Target, a DUF6293 domain-containing protein from a Micrarchaeota archaeon: MEFLFRKEPAKVLLFLKGRDSAYLSEIARETGTTYVYVTNYISVLEKKGMVSVESEGKKKMVKLTEKGKDISAHVEEIRRRVE

Starting antibody Fv, each chain numbered sequentially: VH: EVQLVQSGAEVKKPGASVKVSCKASGYTFTDYSIYWVRQAPGQGLEWIGEILILLGVINFNEKFKSRATLTVDTSTSTAYLELSSLRSEDTAVYYCARDGDDDYWGQGTLVTVSS VL: DIQMTQSPSSLSASVGDRVTITCKASQNIDEIVAWFQQKPGKAPKGLIRSFGELESGVPSRFSGSGSGTDFTLTISSLQPEDFATYYCQQGYNYPRTFGQGTKVEIK

The predicted pose of the binder on its target:
Amino acid sequence: MEFLFRKEPAKVLLFLKGRDSAYLSEIARETGTTYVYVTNYISVLEKKGMVSVESEGKKKMVKLTEKGKDISAHVEEIRRRVE
Amino acid sequence: EVQLVQSGAEVKKPGASVKVSCKASGYTFTDYSIYWVRQAPGQGLEWIGEILILLGVINFNEKFKSRATLTVDTSTSTAYLELSSLRSEDTAVYYCARDGDDDYWGQGTLVTVSS
Amino acid sequence: DIQMTQSPSSLSASVGDRVTITCKASQNIDEIVAWFQQKPGKAPKGLIRSFGELESGVPSRFSGSGSGTDFTLTISSLQPEDFATYYCQQGYNYPRTFGQGTKVEIK
């Protein structure tokens, strides 16, 4: 769980909080995180029930679940208070 | 500045193992993945595998999965590739590289496997 | 495994020439291609990462383009230090794979 506050994981999580949904390649592009890292991190979040992944043609669409939205809001608030 | 410094050249016999080290400095070691690539003499580049240190995730090229081990020691900021059951075809320069914002590579480690 | 096929395997060019190297993926890899330069006896050096972005310190004469299966590295005006072997790499699916390389030589 501490990894949620680390640079790359936090950037991905907070990017998703600001959007309805995003493709894996969009997440990589907009956060400056490598595609490989994004796919592995999203898989970890999916296993924890924080995101859902749906196929849309040949691309995969990522959305925060209600659990993911709640956790993202707490991560954002903690970062704001310590920054 | 970011640096990846690898261990020295190795000469091994078929059937032995080799362990190559890659010491990182100049950045937060756990924030980035380390991947390994090899290059046989006069040949192209071949990806071996990677370790995403923070996530605790290791991914291998299936070709190496049964013989390769990737580990890290976070206290020394050092990544390791161990390759067992060596064959002459494993003769190559082995590189570590950091994946991330910018590209950084170790200087390479020549591993020679000969009878 | 996704195959990356580079063209040409080698080429001869003069300083000042425009050089184009292509790389074809065996399946769609979106824009998840990187380009590397390697000089003899040296580690590869990243030039272009995914989405056509230049690595830090890479001259603007290098550019990467393409999406889907067809990708291009362009050197708009070849310089003496650009004679090297160039590799494309996909990072879309495991294992990551490289093209076979394109050697750029002095004409």
């Amino acid at each position: 769980m501490e990894f949620l506050f680390r640079k790359e994981p936090a950037k991905v999580l907070l990017f998703l909080k600001g959007r309805d949904s995003a493709y894996l390649s969009e997440i990589a592009r907009e956060t400056g995180t490598t595609y490989v890292y994004v796919t592995n991190y999203i898989s970890v979040l999916e296993k924890k029930g924080m995101v859902s992944v749906e196929s849309e043609g040949k691309k995969k669409m990522v959305k925060l679940t209600e659990k993911g939205k709640d956790i993202s809001a707490h991560v954002e608030e903690i970062r704001r208070r310590v920054e | 500045e970011v640096q990846l410094v690898q261990s020295g050249a190795e000469v091994k016999k078929p059937g032995a193992s080799v362990k190559v080290s890659c010491k990182a400095s100049g950045y937060t070691f756990t924030d980035y993945s380390i991947y390994w690539v090899r290059q046989a003499p006069g040949q192209g580049l071949e990806w071996i595998g990677e370790i995403l240190i923070l996530l605790g995730v290791i991914n291998f090229n299936e070709k190496f999965k049964s013989r390769a081990t990737l580990t890290v020691d976070t206290s020394t900021s050092t990544a390791y590739l161990e390759l067992s059951s060596l064959r002459s075809e494993d003769t190559a320069v082995y590189y570590c590289a950091r994946d991330g914002d910018d590209d950084y590579w170790g200087q390479g480690t020549l591993v020679t496997v000969s009878s | 495994d996704i195959q990356m096929t580079q063209s040409p395997s080698s080429l001869s060019a003069s300083v000042g020439d425009r050089v184009t190297i292509t790389c074809k993926a065996s399946q769609n890899i979106d824009e998840i291609v990187a380009w590397f330069q390697q000089k003899p006896g040296k580690a590869p050096k990243g030039l272009i990462r995914s989405f056509g972005e230049l690595e830090s310190g890479v001259p603007s004469r290098f550019s990467g383009s393409g999406s889907g299966t067809d990708f291009t590295l362009t050197i708009s005006s070849l310089q003496p230090e650009d004679f090297a072997t160039y590799y494309c790499q996909q990072g879309y699916n495991y294992p990551r794979t490289f093209g076979q390389g394109t050697k750029v030589e002095i004409k």

All structures and binding outcomes described here are computed predictions, not measurements.

## Step 1

The predicted effect of light-chain G91F is that binding gets much weaker. Gly91 lies at the edge of contact with target Tyr35 and Val36, and the mutant cannot be placed reliably on the target. There may be no room for a phenyl ring here. The starting design remains the parent.

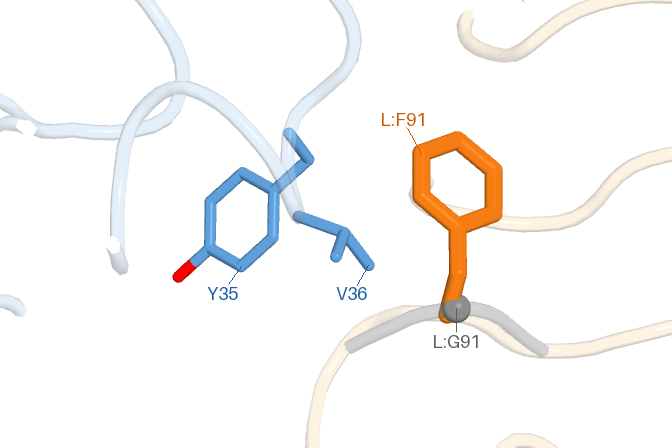
Light-chain G91F overlaid on the parent's pose, with the old residue gray, the new one orange, and target Tyr35 and Val36 blue. The close-ups each come from a single predicted structure, whose polar contacts are dashed; some don't hold up in repeat predictions, and the text doesn't count them.

## Step 2

According to the prediction, heavy-chain T28R, Y32P and V57I with light-chain D30N make the antibody worse at holding the target. The original heavy-chain residues graze target Arg6, Lys7 and Asn40, respectively, while light-chain Asp30 hydrogen-bonds to target Ser25. The mutant's placement is uncertain. Arginine could repel target Arg6, or proline could distort CDR-H1.

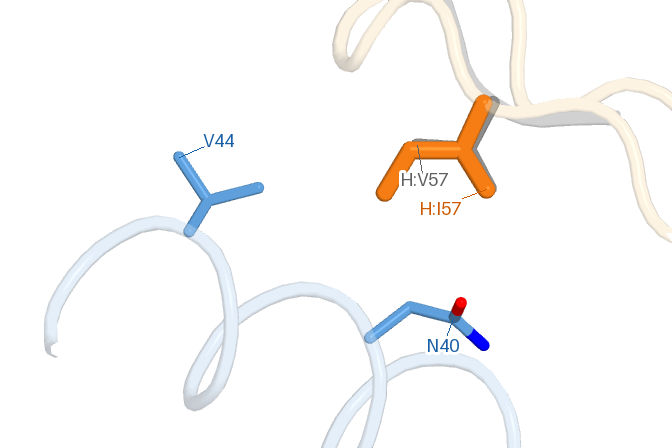
Heavy-chain V57I beside target Asn40 and Val44.

## Step 3

For heavy-chain T30I with light-chain I29V, the predicted call is enhanced binding. Heavy-chain Thr30 hydrogen-bonds to target Arg6, which the isoleucine only brushes. Light-chain position 29 has no consistent target contact before or after. The contacts do not explain the gain. Both mutations are carried forward.

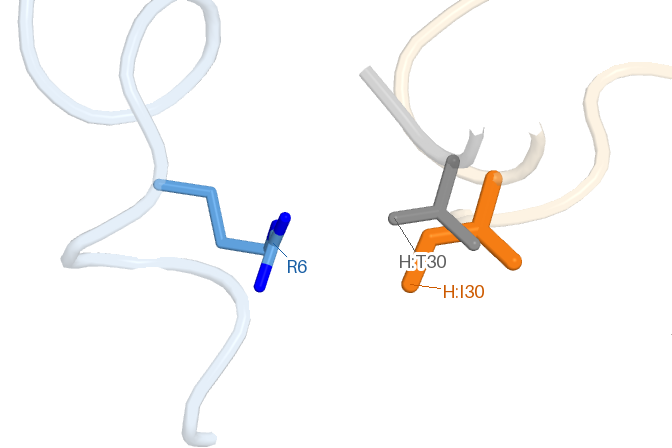
Heavy-chain T30I beside target Arg6.

## Step 4

Combining heavy-chain L54Y and N59R with light-chain Y92E and Y94R is likely a major setback. In the parent, heavy-chain Leu54 rests against target Phe3, Arg6 and Pro9. Light-chain Tyr92 lies against target Tyr35 and hydrogen-bonds to the target backbone at Lys58. Heavy-chain Asn59 and light-chain Tyr94 both hydrogen-bond to target Asn40. No dependable complex emerges, perhaps because charged side chains suit these neutral contacts poorly.

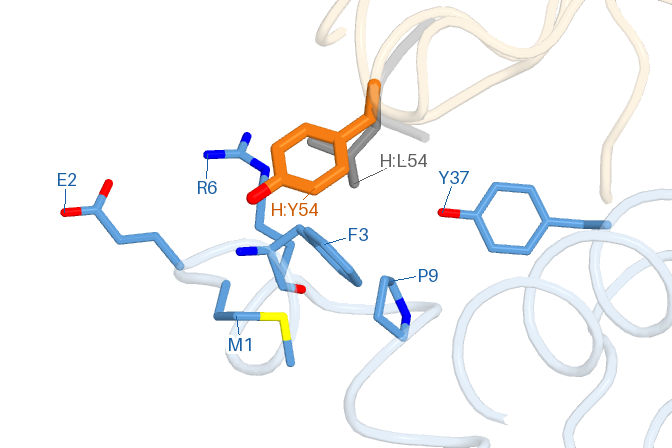
Heavy-chain L54Y overlaid on the parent's pose, near target Phe3, Arg6, Pro9 and Tyr37.

## Step 5

Once heavy-chain N59S and light-chain F51L are in the sequence, affinity is expected to be much lower. The shorter serine loses the hydrogen bond to target Asn40. Leucine keeps the phenylalanine's contacts with target Ala28 and Arg29 but loses Ser25. Light-chain Tyr94 also loses its bond to target Asn40. Gains elsewhere, including a salt bridge from light-chain Asp30 to target Lys59, apparently do not compensate.

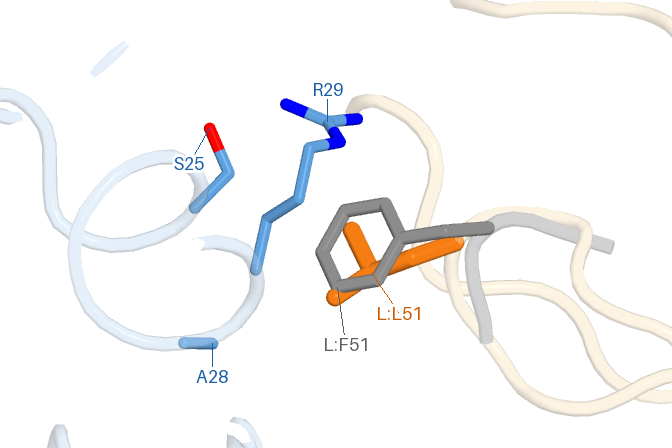
Light-chain F51L beside target Ser25, Ala28 and Arg29.

## Step 6

Heavy-chain L54E with light-chain D30Y is predicted to give much weaker binding. Glutamate puts a charge where leucine meets target Phe3, Arg6 and Pro9, and tyrosine replaces the aspartate bonded to target Ser25. The mutant has no well-defined binding mode. Burying a carboxylate beside nonpolar rings may be costly, though either mutation could be responsible.

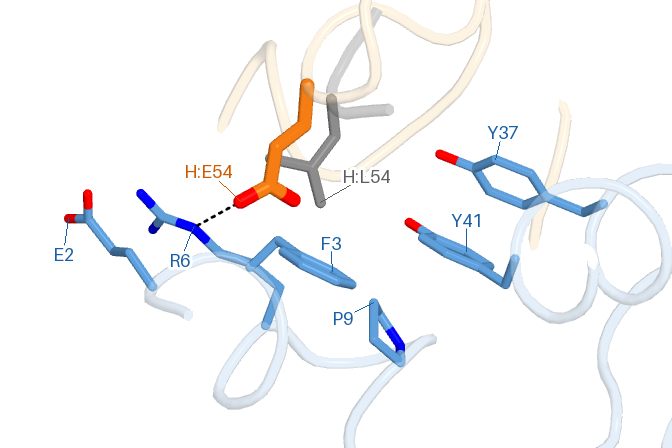
Heavy-chain L54E near target Phe3, Arg6, Pro9, Tyr37 and Tyr41.

## Step 7

According to the prediction, heavy-chain I58E leaves the antibody about as good at holding the target. Neither residue makes a persistent target contact, which may explain why a new charge is tolerated. The mutation is not kept.

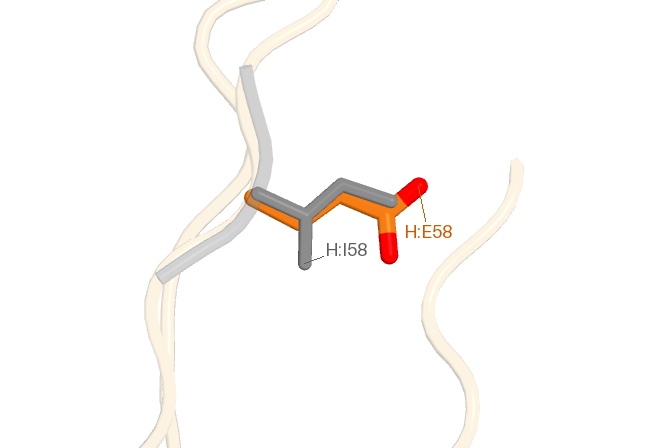
Heavy-chain I58E, with no target residue near enough to show.

## Step 8

For heavy-chain V57T with light-chain F51N, the predicted call is sharply reduced binding. Heavy-chain Val57 skims target Asn40 and Val44, while light-chain Phe51 covers Ser25, Ala28 and Arg29 on a target helix. Both replacements are more polar, and no reliable pose results. Losing the ring's broad nonpolar surface is a plausible cause.

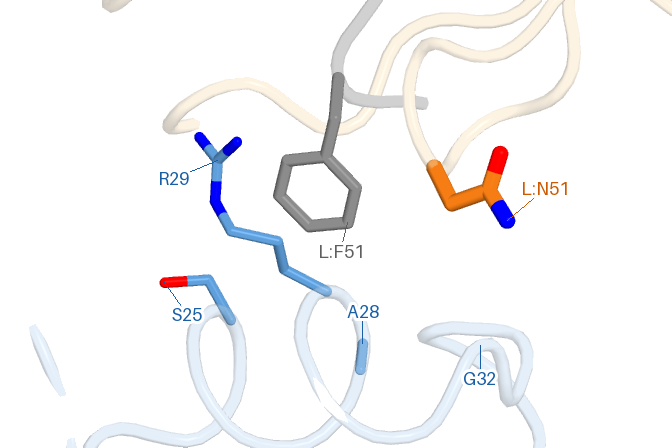
Light-chain F51N overlaid on the parent's pose, beside target Ser25, Ala28 and Arg29.

## Step 9

Heavy-chain L55M with light-chain D30E, F51Y and R96H is likely a large setback. Heavy-chain Leu55 nestles among target Phe3, Tyr37, Asn40 and Tyr41, where flexible methionine may fit less well. Light-chain Asp30 and Phe51 engage the target helix around Ser25, and light-chain Arg96 grazes target Val36. The mutant's contacts are too uncertain to identify a cause.

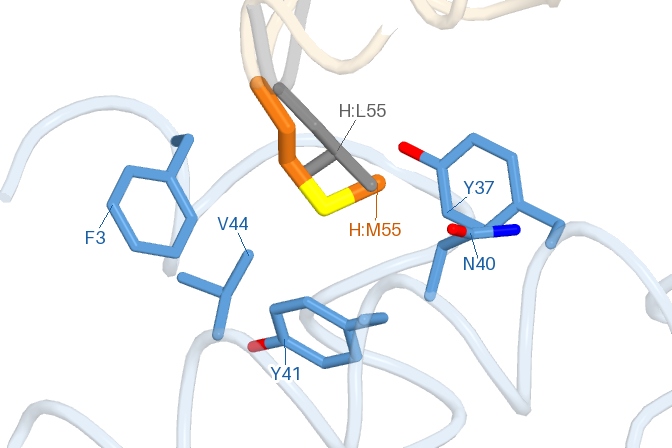
Heavy-chain L55M among target Phe3, Tyr37, Asn40, Tyr41 and Val44.

## Step 10

With light-chain Y92S and R96K in place, predicted affinity is much lower. Serine probably cannot reproduce the tyrosine's packing against target Tyr35 or reach the target backbone at Lys58. Lysine preserves the charge near target Val36 and seems the milder change, but there is no trustworthy pose to support this reading.

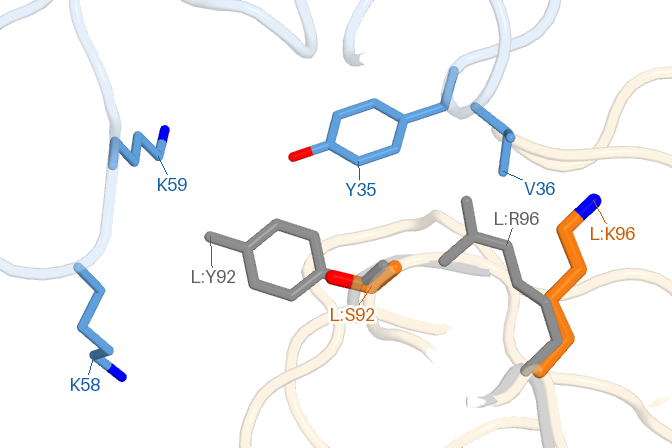
Light-chain Y92S and R96K with target Tyr35, Val36, Lys58 and Lys59.

## Step 11

The expected effect of light-chain F51G is that binding gets far weaker. Glycine removes the side chain lying across target Ser25, Ala28 and Arg29, and the antibody no longer settles into a clear position. As the sole mutation, it shows that this position matters, presumably through ring packing, although added backbone flexibility could contribute.

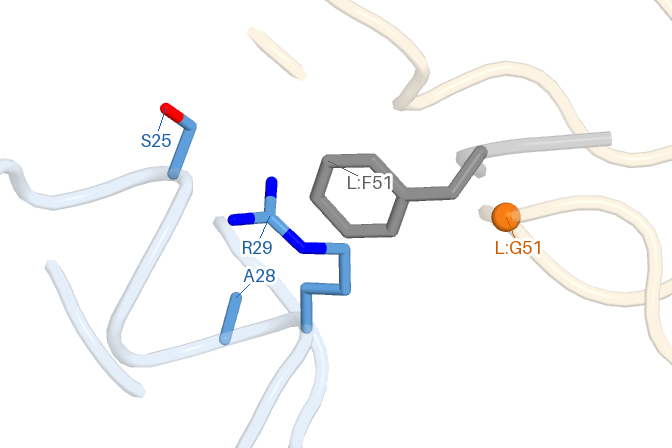
Light-chain F51G beside target Ser25, Ala28 and Arg29.

## Step 12

According to the prediction, light-chain N28F makes the antibody better at holding the target. Asparagine only brushes target Lys58, whereas phenylalanine rests against both Lys58 and Lys59. The long hydrocarbon stems of lysines plausibly offer the ring a nonpolar surface. Light-chain Asp30 also gains a salt bridge to target Lys59. This mutant becomes the parent.

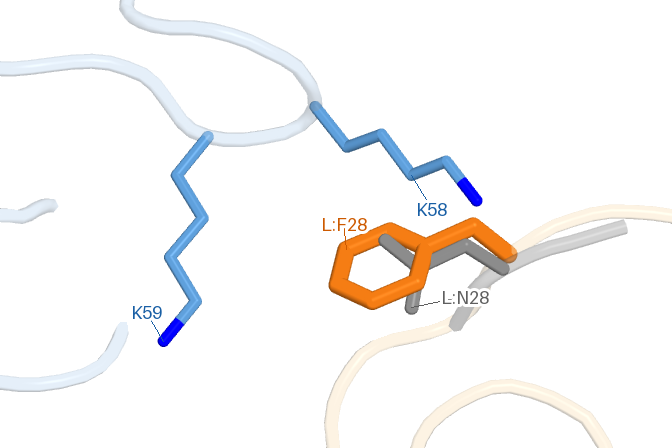
Light-chain N28F beside target Lys58 and Lys59.

## Step 13

For heavy-chain D31K with light-chain F51Y, the prediction is greatly reduced binding. Heavy-chain Asp31 forms a salt bridge with target Arg6, so lysine may turn attraction into repulsion. Tyrosine adds a hydroxyl to the ring facing target Ser25, Ala28 and Arg29. The new contacts cannot be assigned with confidence.

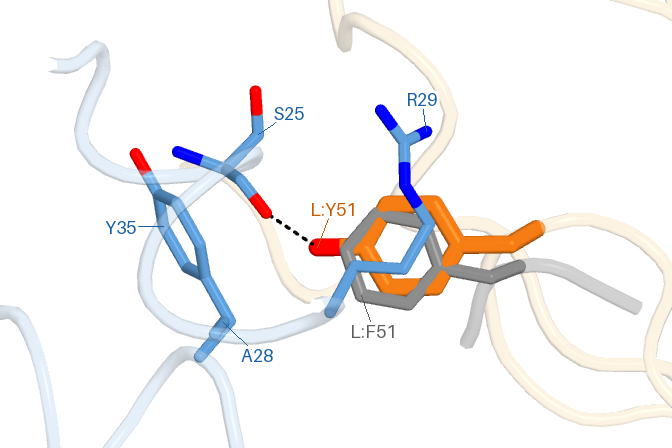
Light-chain F51Y near target Ser25, Ala28, Arg29 and Tyr35.

## Step 14

Combining heavy-chain D31Q and N59Y with light-chain F51W and R96I is likely a severe setback. The heavy-chain mutations remove the charge paired with target Arg6 and the amide bonded to target Asn40. The light-chain mutations enlarge the ring beside target Ala28 and shorten the side chain against target Val36. No convincing complex forms, and the individual effects cannot be separated.

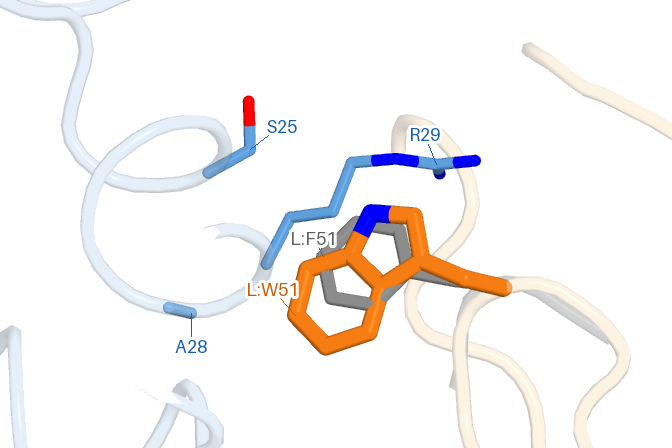
Light-chain F51W overlaid on the parent's pose, beside target Ser25, Ala28 and Arg29.

## Step 15

Once heavy-chain F29I, I58T and G100S and light-chain R96Y are in the sequence, modelled affinity is higher. Heavy-chain positions 29 and 58 still lack stable target contacts, and position 100 still grazes target Thr34. Light-chain Tyr96 meets target Val36 as arginine does, and an uncharged ring may suit that nonpolar partner better.

Heavy-chain Tyr32 and Val57 gain packing against target Glu8 and Asn40, respectively, and heavy-chain Asp99 gains a hydrogen bond to target Thr34. Heavy-chain Leu52 and Leu54 lose packing against target Asn40 and Pro9, respectively, and light-chain Tyr94 loses its bond to target Asn40. No single mutation can be credited, and all four enter the parent.

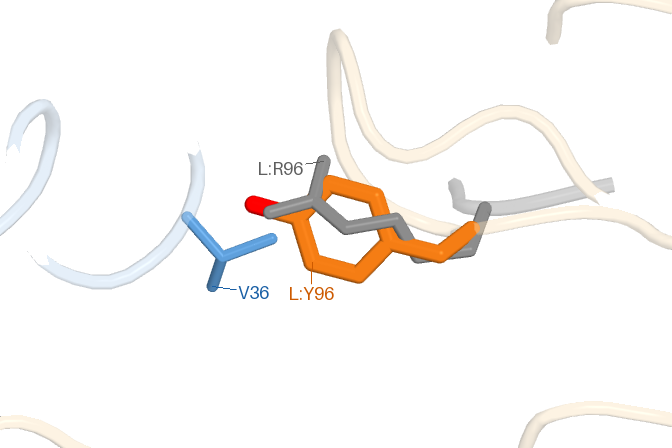
Light-chain R96Y beside target Val36.

## Step 16

The predicted effect of light-chain F51Y is that binding stays about the same. Phenylalanine covers target Ser25, Ala28 and Arg29; tyrosine retains the Arg29 packing and hydrogen-bonds to the Ser25 backbone. Heavy-chain Tyr32 loses its packing against target Glu8. This tolerance suggests that the accompanying mutations drive the losses in steps 9 and 13, although the parents differ. The mutation is not kept.

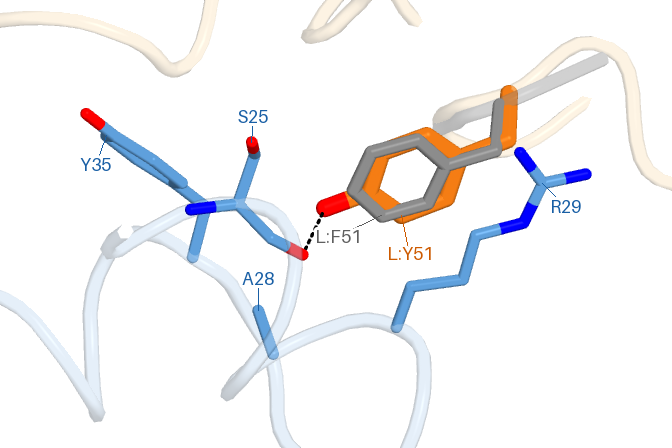
Light-chain F51Y with target Ser25, Ala28, Arg29 and Tyr35.

## Final design

The best design comes from step 15 and is predicted to bind far better than the start, with a confidently modelled interface. It carries heavy-chain F29I, T30I, I58T and G100S and light-chain N28F, I29V and R96Y.

Final sequence: VH: EVQLVQSGAEVKKPGASVKVSCKASGYTIIDYSIYWVRQAPGQGLEWIGEILILLGVTNFNEKFKSRATLTVDTSTSTAYLELSSLRSEDTAVYYCARDSDDDYWGQGTLVTVSS VL: DIQMTQSPSSLSASVGDRVTITCKASQFVDEIVAWFQQKPGKAPKGLIRSFGELESGVPSRFSGSGSGTDFTLTISSLQPEDFATYYCQQGYNYPYTFGQGTKVEIK

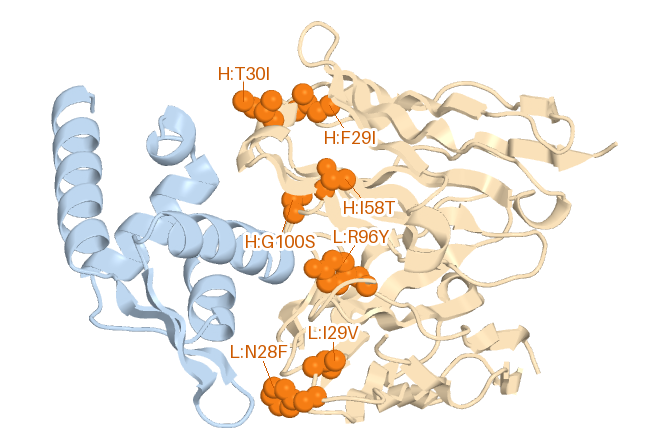
The final complex, with the target pale blue, the antibody pale orange and side chains that differ from the start as orange spheres.

On the light chain, the predictions favor aromatic rings. Single mutations support phenylalanine at 28 against target Lys58 and Lys59, and phenylalanine or tyrosine at 51 against the target helix bearing Ser25 and Arg29. Combined mutations give less direct support to light-chain Tyr92 and Tyr96 against target Tyr35 and Val36, and to light-chain Asp30 bonding with target Ser25 and Lys59.

On the heavy chain, where the evidence comes from contacts and combinations, they favor an acid at 31 for target Arg6, leucines at 54 and 55 for the patch around target Phe3 and Tyr41, and asparagine at 59 for target Asn40.

The predictions disfavor a bulky ring at light-chain 91 and glycine at light-chain 51. Leucine, asparagine and tryptophan at 51 also fare poorly, as do lysine at heavy-chain 31 and glutamate at heavy-chain 54, though each is tested only alongside other mutations.